Mutating a minibinder against a CheW-like domain-containing protein

The target is a CheW-like domain-containing protein from Spirochaetota.

Target sequence: MYWRINMEHPIQELMQNISQKNKEEIICKKNYFVFLDGKDYFAVPLEAILEIVEIKNTNELITIPLLDDYILGVLNIRGEMIPVLSTLKMLGFTQEDVFFQYAVVIEVAFKTAIAAREIYEIISLDEKKIRSKALGENSSNIFLLEEFDYNNNIVRIIDMPRLFSSIFLK

Starting binder sequence: DDDDEEEAQYLAVYFFLLLPKLKRIAEDEGGDPEKLKELIKEAIDYLDYLYDQVDNPEIKEAIQEMIDYLEEILEDV

Modelled complex:
Amino acid sequence: MYWRINMEHPIQELMQNISQKNKEEIICKKNYFVFLDGKDYFAVPLEAILEIVEIKNTNELITIPLLDDYILGVLNIRGEMIPVLSTLKMLGFTQEDVFFQYAVVIEVAFKTAIAAREIYEIISLDEKKIRSKALGENSSNIFLLEEFDYNNNIVRIIDMPRLFSSIFLK
Amino acid sequence: DDDDEEEAQYLAVYFFLLLPKLKRIAEDEGGDPEKLKELIKEAIDYLDYLYDQVDNPEIKEAIQEMIDYLEEILEDV
Repeated sequence: MYWRINMEHPIQELMQNISQKNKEEIICKKNYFVFLDGKDYFAVPLEAILEIVEIKNTNELITIPLLDDYILGVLNIRGEMIPVLSTLKMLGFTQEDVFFQYAVVIEVAFKTAIAAREIYEIISLDEKKIRSKALGENSSNIFLLEEFDYNNNIVRIIDMPRLFSSIFLK
Repeated sequence: DDDDEEEAQYLAVYFFLLLPKLKRIAEDEGGDPEKLKELIKEAIDYLDYLYDQVDNPEIKEAIQEMIDYLEEILEDV
């Protein structure tokens, strides 16, 4: 079970205590957008997301030649040409199925979208519930060093700034 | 017009995404100059195709600048 706000009468007393003394101890929470790829759960910080666009027809995706295979194409979103990226291929997973229903528009140095097959949930949790893995343990991916448990699933947090810097900015 | 803006954005996105691939091939351990040359030539061919599809002269000029840049890299490979 992860941290959730309980909206009952004692909340006003809690909010008063927050305003008086212990604000920093209570304010440390993180919000994540969580999506699924098959059996695996991935999270992206909610504050990085500008919007989520449903893709109803694959013809909306404009294919681009001669680029890396993690670049799925380009979407025209209200006159803006937004590249759509497979986050899983960027992370080094081999994946034959490129079907996705959602483009999650983000901005990390430039506006882009990550492909999401299924949306799971927006999760708010206490930062203390996030665990970090040491590099090299269990063949850890350097972009997936943080994770948390939710409803008996392991949710892996994607380090979007590190991933994008390693590929685009160096 | 709206088509010109979309064409310009597409070109900017394309070239921006192409450069990291070129850089990686050029900096890959062991190096593969023939793979780099082949990609550059194919990219120039594609940009030539786009040049013929676009009507706006400012966009045509941008495409030519991209081609010129790639040709300079090709000479140094």

All structures and binding effects described here come from computation rather than experiment.

What happens if the starting binder receives L17F+E27I, both in its first helix? The predicted effect is neutral, so the starting design remains the current lead. The binder's F17 keeps the leucine's contacts with target L67, I71, P83 and F168 and also reaches L85 and F110, while position 27 makes no steady contact either way. Losses elsewhere may offset the gain: binder Q9 gives up its hydrogen bond to the backbone of target G79, and binder Y14 lets go of target P65.

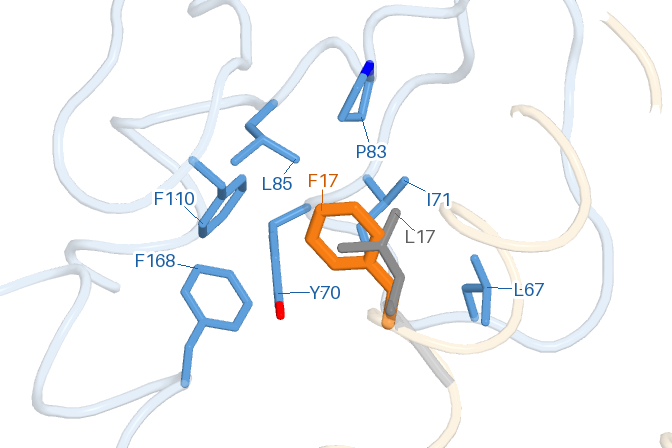
L17F, with the old side chain in gray, the new one in orange and target residues, including L67, P83, L85 and F110, in blue. Each close-up shows one of several predicted models, with close polar atoms joined by dashes; the discussion ignores those that don't recur across predictions.

How does Q9W+E42M fare, with a mutation in each of the two contacting helices? Its predicted effect is strongly negative. In the current lead, Q9 hydrogen-bonds to the backbone of target G79 and M81, and binder E42 rests against target L66. The variant cannot be placed reliably on the target, so its contacts are unknown. A bulky tryptophan may be a poor substitute for a glutamine that bonds to backbone.

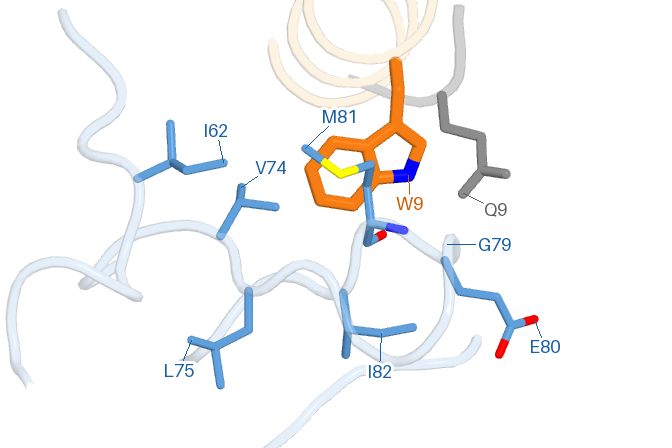
Q9W laid onto the earlier design's pose, near target G79, E80 and M81.

What about V13A+K21L in the first helix? This too is strongly negative in the prediction, and no dependable binding arrangement emerges. Binder V13 had touched target P83, while binder K21 lay along target L67 and D68 and bonded to the L66 backbone. Alanine offers less nonpolar surface and leucine's side chain cannot hydrogen-bond, so either could be responsible.

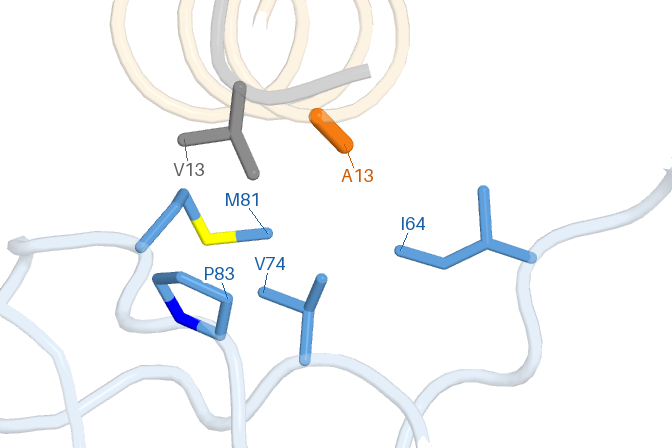
V13A beside target I64, V74, M81 and P83.

Does R24F+A43V change anything? The predicted effect is about neutral, and the variant is not kept. Binder R24 loses its salt bridge to target D68, and the phenylalanine finds no steady partner. In the second helix, V43 settles against target L66, which alanine only grazed, although binder K21 loses its bond to that residue's backbone. The gain and the losses may cancel.

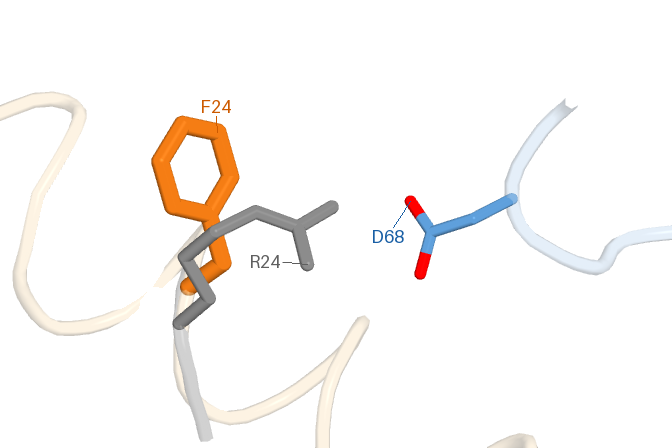
R24F beside target D68.

What would you expect from V13A+Y14F, at neighboring positions in the first helix? The predicted effect is large and negative, with no trustworthy model of the complex. Binder Y14 had leaned on target P65 and L67 and hydrogen-bonded to the P65 backbone, and phenylalanine lacks its hydroxyl. Both variants containing V13A have fared badly, which casts suspicion on the alanine without isolating it.

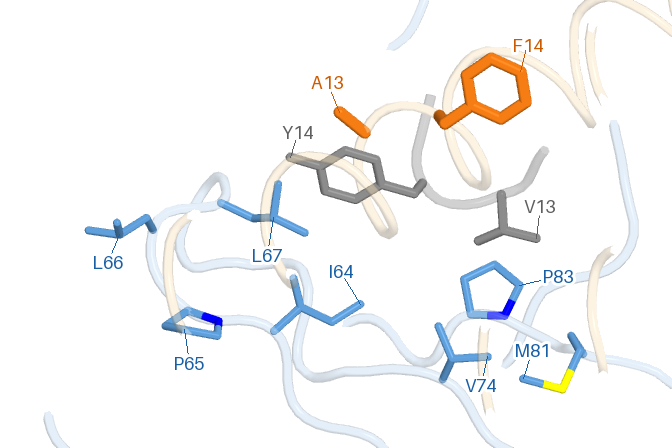
V13A+Y14F with target I64, P65, L67 and P83.

Where does F16M+L18F, further along that helix, leave the design? The predicted effect is negative. Binder M16 still meets target F110, and binder F18 still meets target L67, but binder Y14 loses both its hydrogen bond and its packing with target P65. Perhaps the larger ring at position 18 disturbs Y14, one helical turn away.

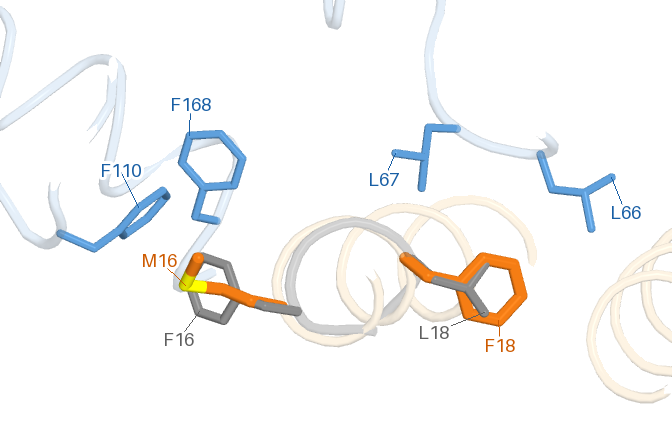
F16M+L18F with target L66, L67, F110 and F168.

And if the pair is F16M+L17F? The predicted effect is positive, and this variant becomes the current lead. Binder M16 stays on target F110, while binder F17 adds target Y70, L85 and F110 to the leucine's contacts. Binder Q9 again loses its bond to target G79. An aromatic ring plausibly covers this broad hydrophobic patch better, and a flexible methionine next door may help it settle. Neither mutation brought an improvement with its earlier partner, so the credit belongs to the pair.

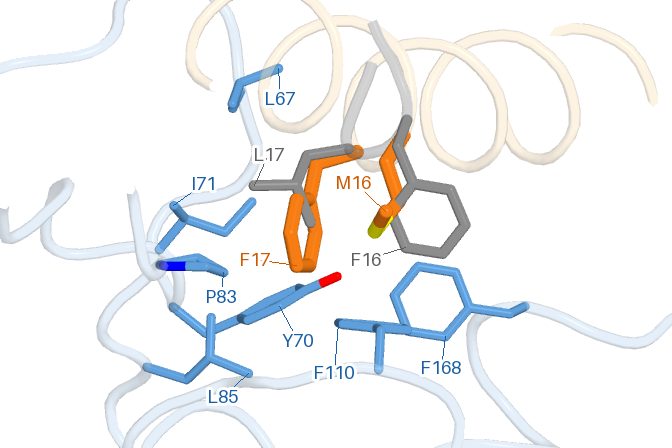
F16M+L17F among target L67, Y70, L85, F110 and F168.

With those mutations carried forward, what does Y14Q+K23Q do? It has a negative predicted effect. In the current lead, Y14 spans target I64, P65 and L67, whereas glutamine reaches only I64. Later in the first helix, Q23 loses the lysine's hydrogen bond to the backbone of target K170. A new contact between binder V13 and target I64 apparently does not make up for these losses.

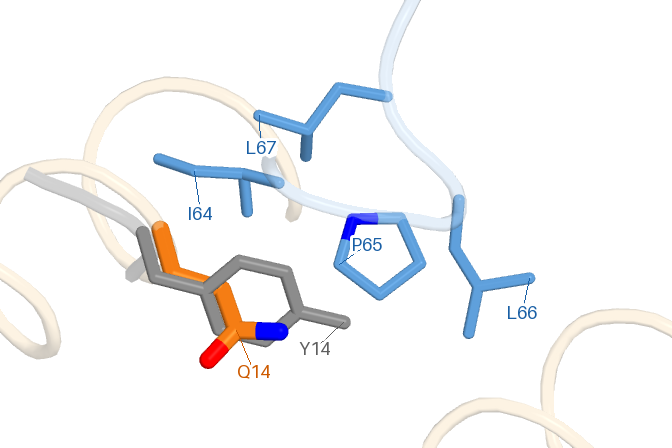
Y14Q beside target I64, P65, L66 and L67.

How does the binder respond to Q9Y+F17W? The prediction is strongly negative, and the variant has no reliable position on the target. Binder Q9 had bonded to the backbone of target M81, and binder F17 had occupied the patch around target I71, P83 and F168. Tryptophan may be too large there, or tyrosine may be unsuited to replacing the glutamine.

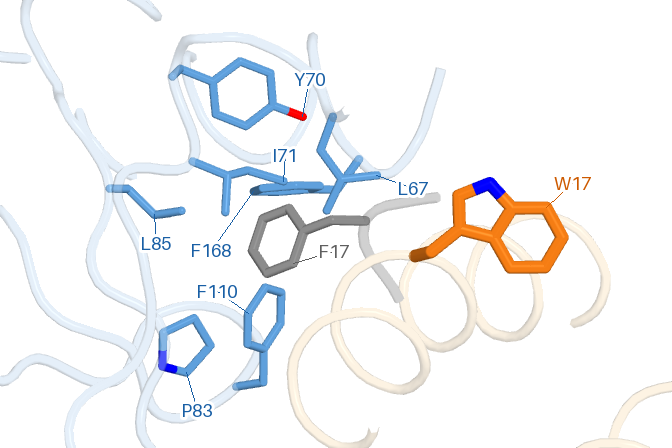
F17W among target Y70, I71, P83, L85 and F168.

What follows from changing charges with Y14R+K23D? A large negative effect is predicted, again without a credible bound structure. Arginine puts a charge where the tyrosine lay against nonpolar target I64, P65 and L67. Aspartate is shorter than the lysine that reached the backbone of target K170, and opposite in charge. Either mismatch could contribute.

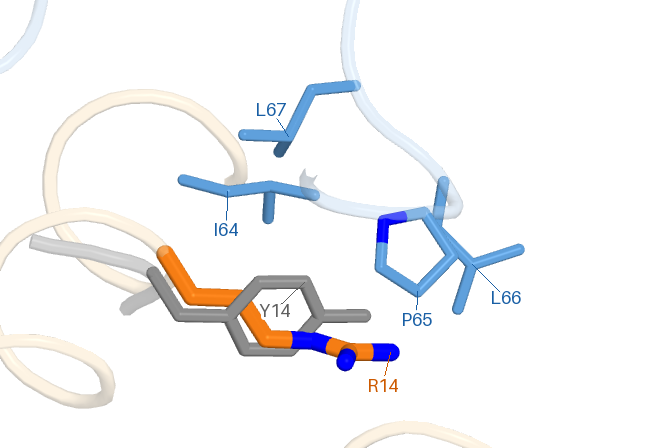
Y14R beside target I64, P65, L66 and L67.

What becomes of the design with F17Q+Y46V? The predicted effect is strongly negative, and the placement is too uncertain to read new contacts. Polar glutamine replaces the ring that sat among target L67, I71, L85 and F168, which probably costs hydrophobic packing. In the second helix, valine also shortens the side chain that rested on target P65, so the blame cannot be assigned to position 17 alone.

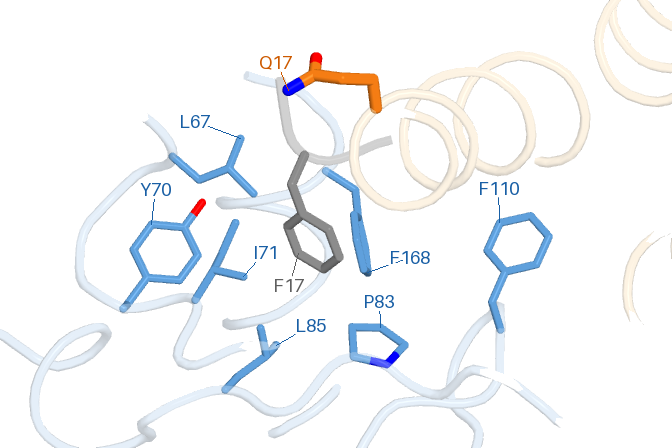
F17Q among target L67, I71, L85, F110 and F168.

Which way does Q9L+E42Q move the prediction? It moves far in the negative direction. Binder L9 still touches target M81 but cannot make the glutamine's bond to its backbone, and binder Q42 keeps the contact with target L66. Meanwhile, binder Y10 trades target M81 for I62. A looser hold around M81 is a plausible cause, though these modest changes hardly explain so large an effect.

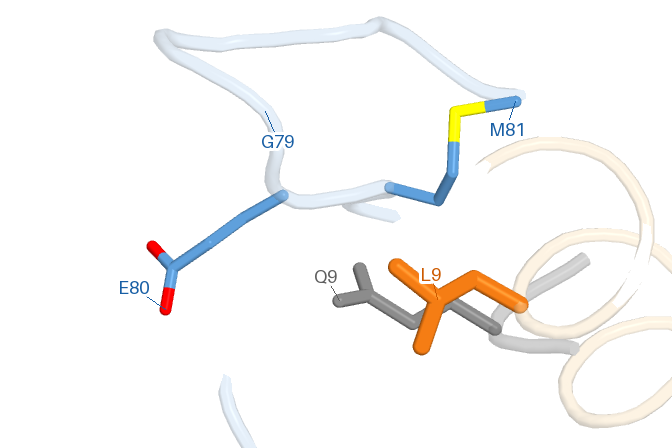
Q9L beside target G79, E80 and M81.

How about Q9T+Y46Q, which puts polar side chains at both sites? Here too the predicted effect is strongly negative. Binder T9 touches target M81 without bonding to its backbone, perhaps because it is too short, and binder Y10 again loses that target residue. Binder Q46 meets target L66 as well as P65, and binder V13 gains target I64. The losses shared with the previous variant suggest that the contacts around target M81 matter.

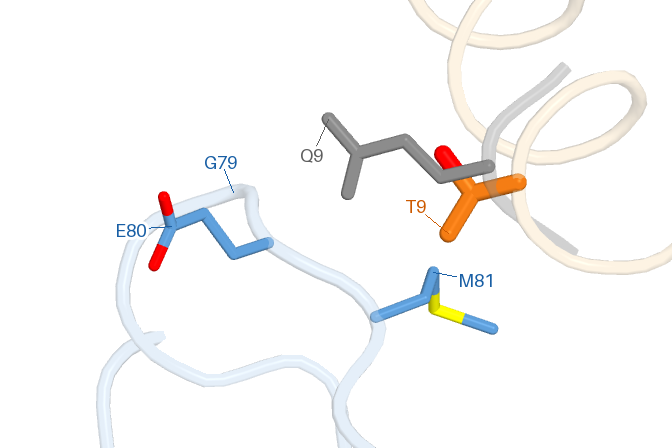
Q9T beside target G79, E80 and M81.

What is the result of V13Y+E42M? It is a large negative predicted effect. Binder Y13 contacts only target P83, as valine did, and binder M42 stays against target L66. However, binder Y10 loses target M81, and binder F17 loses target Y70. Position 13 lies between those two residues on the helix face, so a tyrosine there may nudge both out of place.

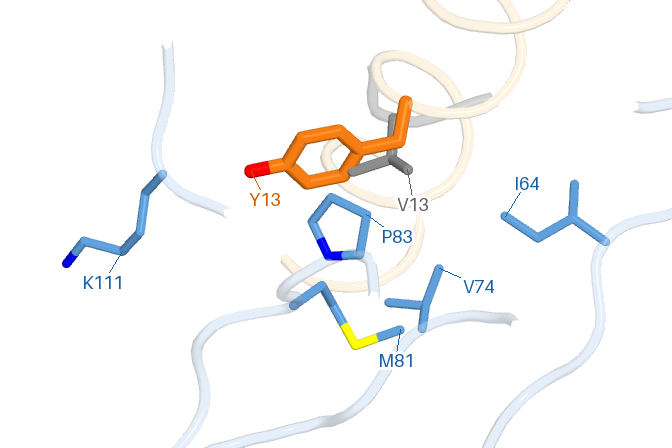
V13Y with target I64, V74, M81, P83 and K111.

Now consider Y10E+F17L, which restores the original leucine: how does it compare? Its predicted effect is strongly negative. Binder L17 gives up target Y70, L85 and F110. Binder E10 touches target I62 and M81 but loses the tyrosine's contact with I64 and its bond to the T63 backbone. Binder L18 also loses target L67, although binder Q9 regains its bond to target G79. Removing both rings probably leaves too much hydrophobic surface uncovered.

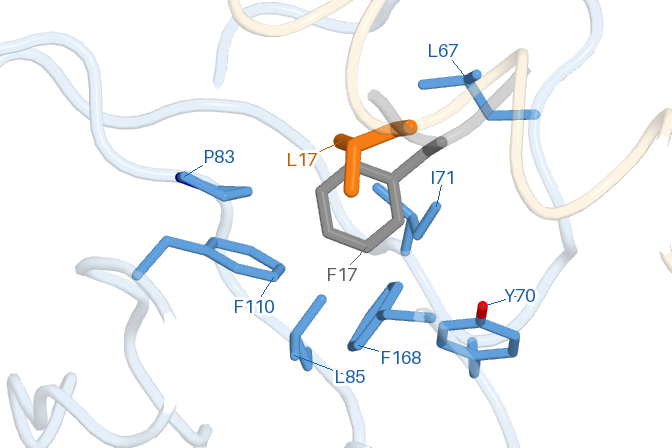
F17L among target L67, Y70, L85, F110 and F168.

What does Q9K+Y10F bring? The predicted effect is negative. Binder K9 stays against target M81, moves its hydrogen bond from that backbone to G79, and forms a salt bridge with target E80. Binder F10 keeps target I64 but loses M81 and, lacking a hydroxyl, the bond to T63. Binder V13 picks up target M81. The new interactions seem to be worth less than those the glutamine and tyrosine supplied.

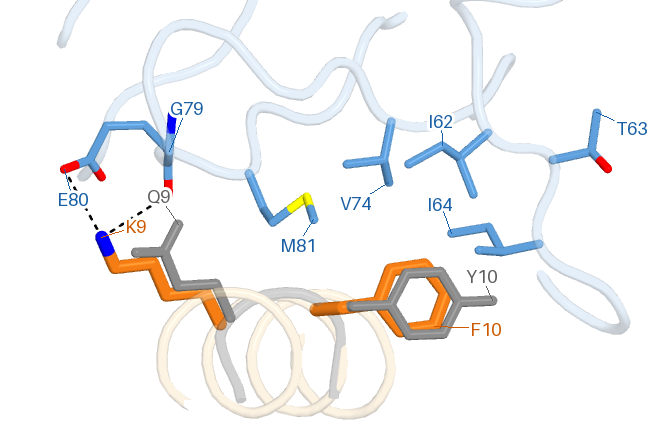
Q9K+Y10F with target T63, I64, G79, E80 and M81.

And what happens with V13I+Y14F? The predicted effect is positive, making this variant the current lead. Where valine touched only target P83, binder I13 also reaches target I64, V74, M81 and I82. Binder F14 keeps target I64 and L67 and exchanges P65 for L66. Binder Y10 gains target I62 and V74, and binder K23 now lies against target K170. Isoleucine's extra carbon appears to fill available space without crowding. Y14F fared badly alongside V13A, which points to the importance of position 13, but that was on an earlier lead and neither mutation was tested alone.

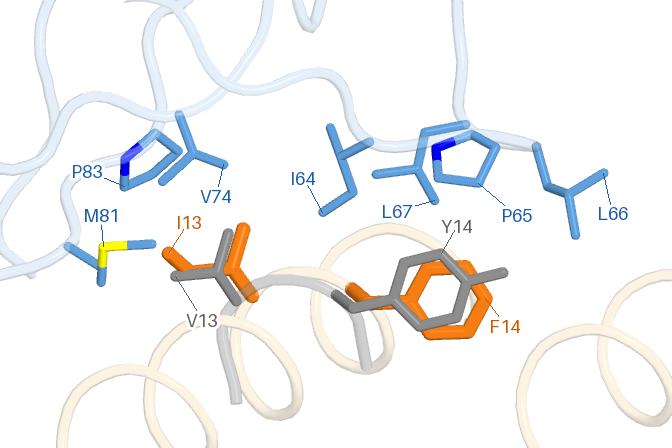
V13I+Y14F with target I64, L66, L67, V74, M81 and P83.

The best design overall carries V13I+Y14F+F16M+L17F. Relative to the start, the predicted effect is strongly positive, and the interface is modelled with confidence.

Final binder sequence: DDDDEEEAQYLAIFFMFLLPKLKRIAEDEGGDPEKLKELIKEAIDYLDYLYDQVDNPEIKEAIQEMIDYLEEILEDV

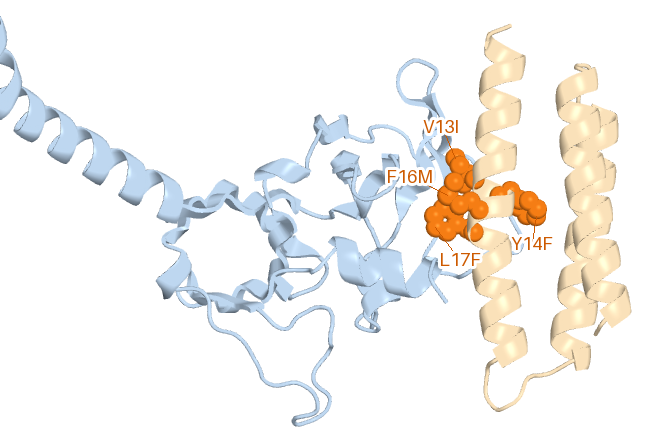
The whole final complex, with the target in pale blue, the binder in pale orange and the side chains that differ from the start as orange spheres.

So what does this target want from a binder? The predictions favor a first helix whose hydrophobic face is closely matched in size to the target's surface. That means isoleucine at binder position 13 against target I64, V74 and M81 to P83, phenylalanine at 14 against target I64, L66 and L67, and phenylalanine at 17, with methionine at 16 beside it, in the patch around target L85, F110 and F168. These preferences come from paired mutations, so each residue's share is uncertain.

The predictions also favor keeping binder Q9 and Y10, which combine packing with hydrogen bonds to the backbone of target M81 and T63, respectively. Further along, binder K21 and K23 bond to the target backbone, and binder R24 pairs with target D68, though one variant lost that salt bridge at no net predicted cost. The second helix adds L39, E42 and Y46 along target P65 and L66.

The disfavored variants suggest what to avoid in the binder: replacing Q9 or Y10, alanine or tyrosine at 13, glutamine or arginine at 14, and exchanging F17 for a smaller, polar or bulkier side chain.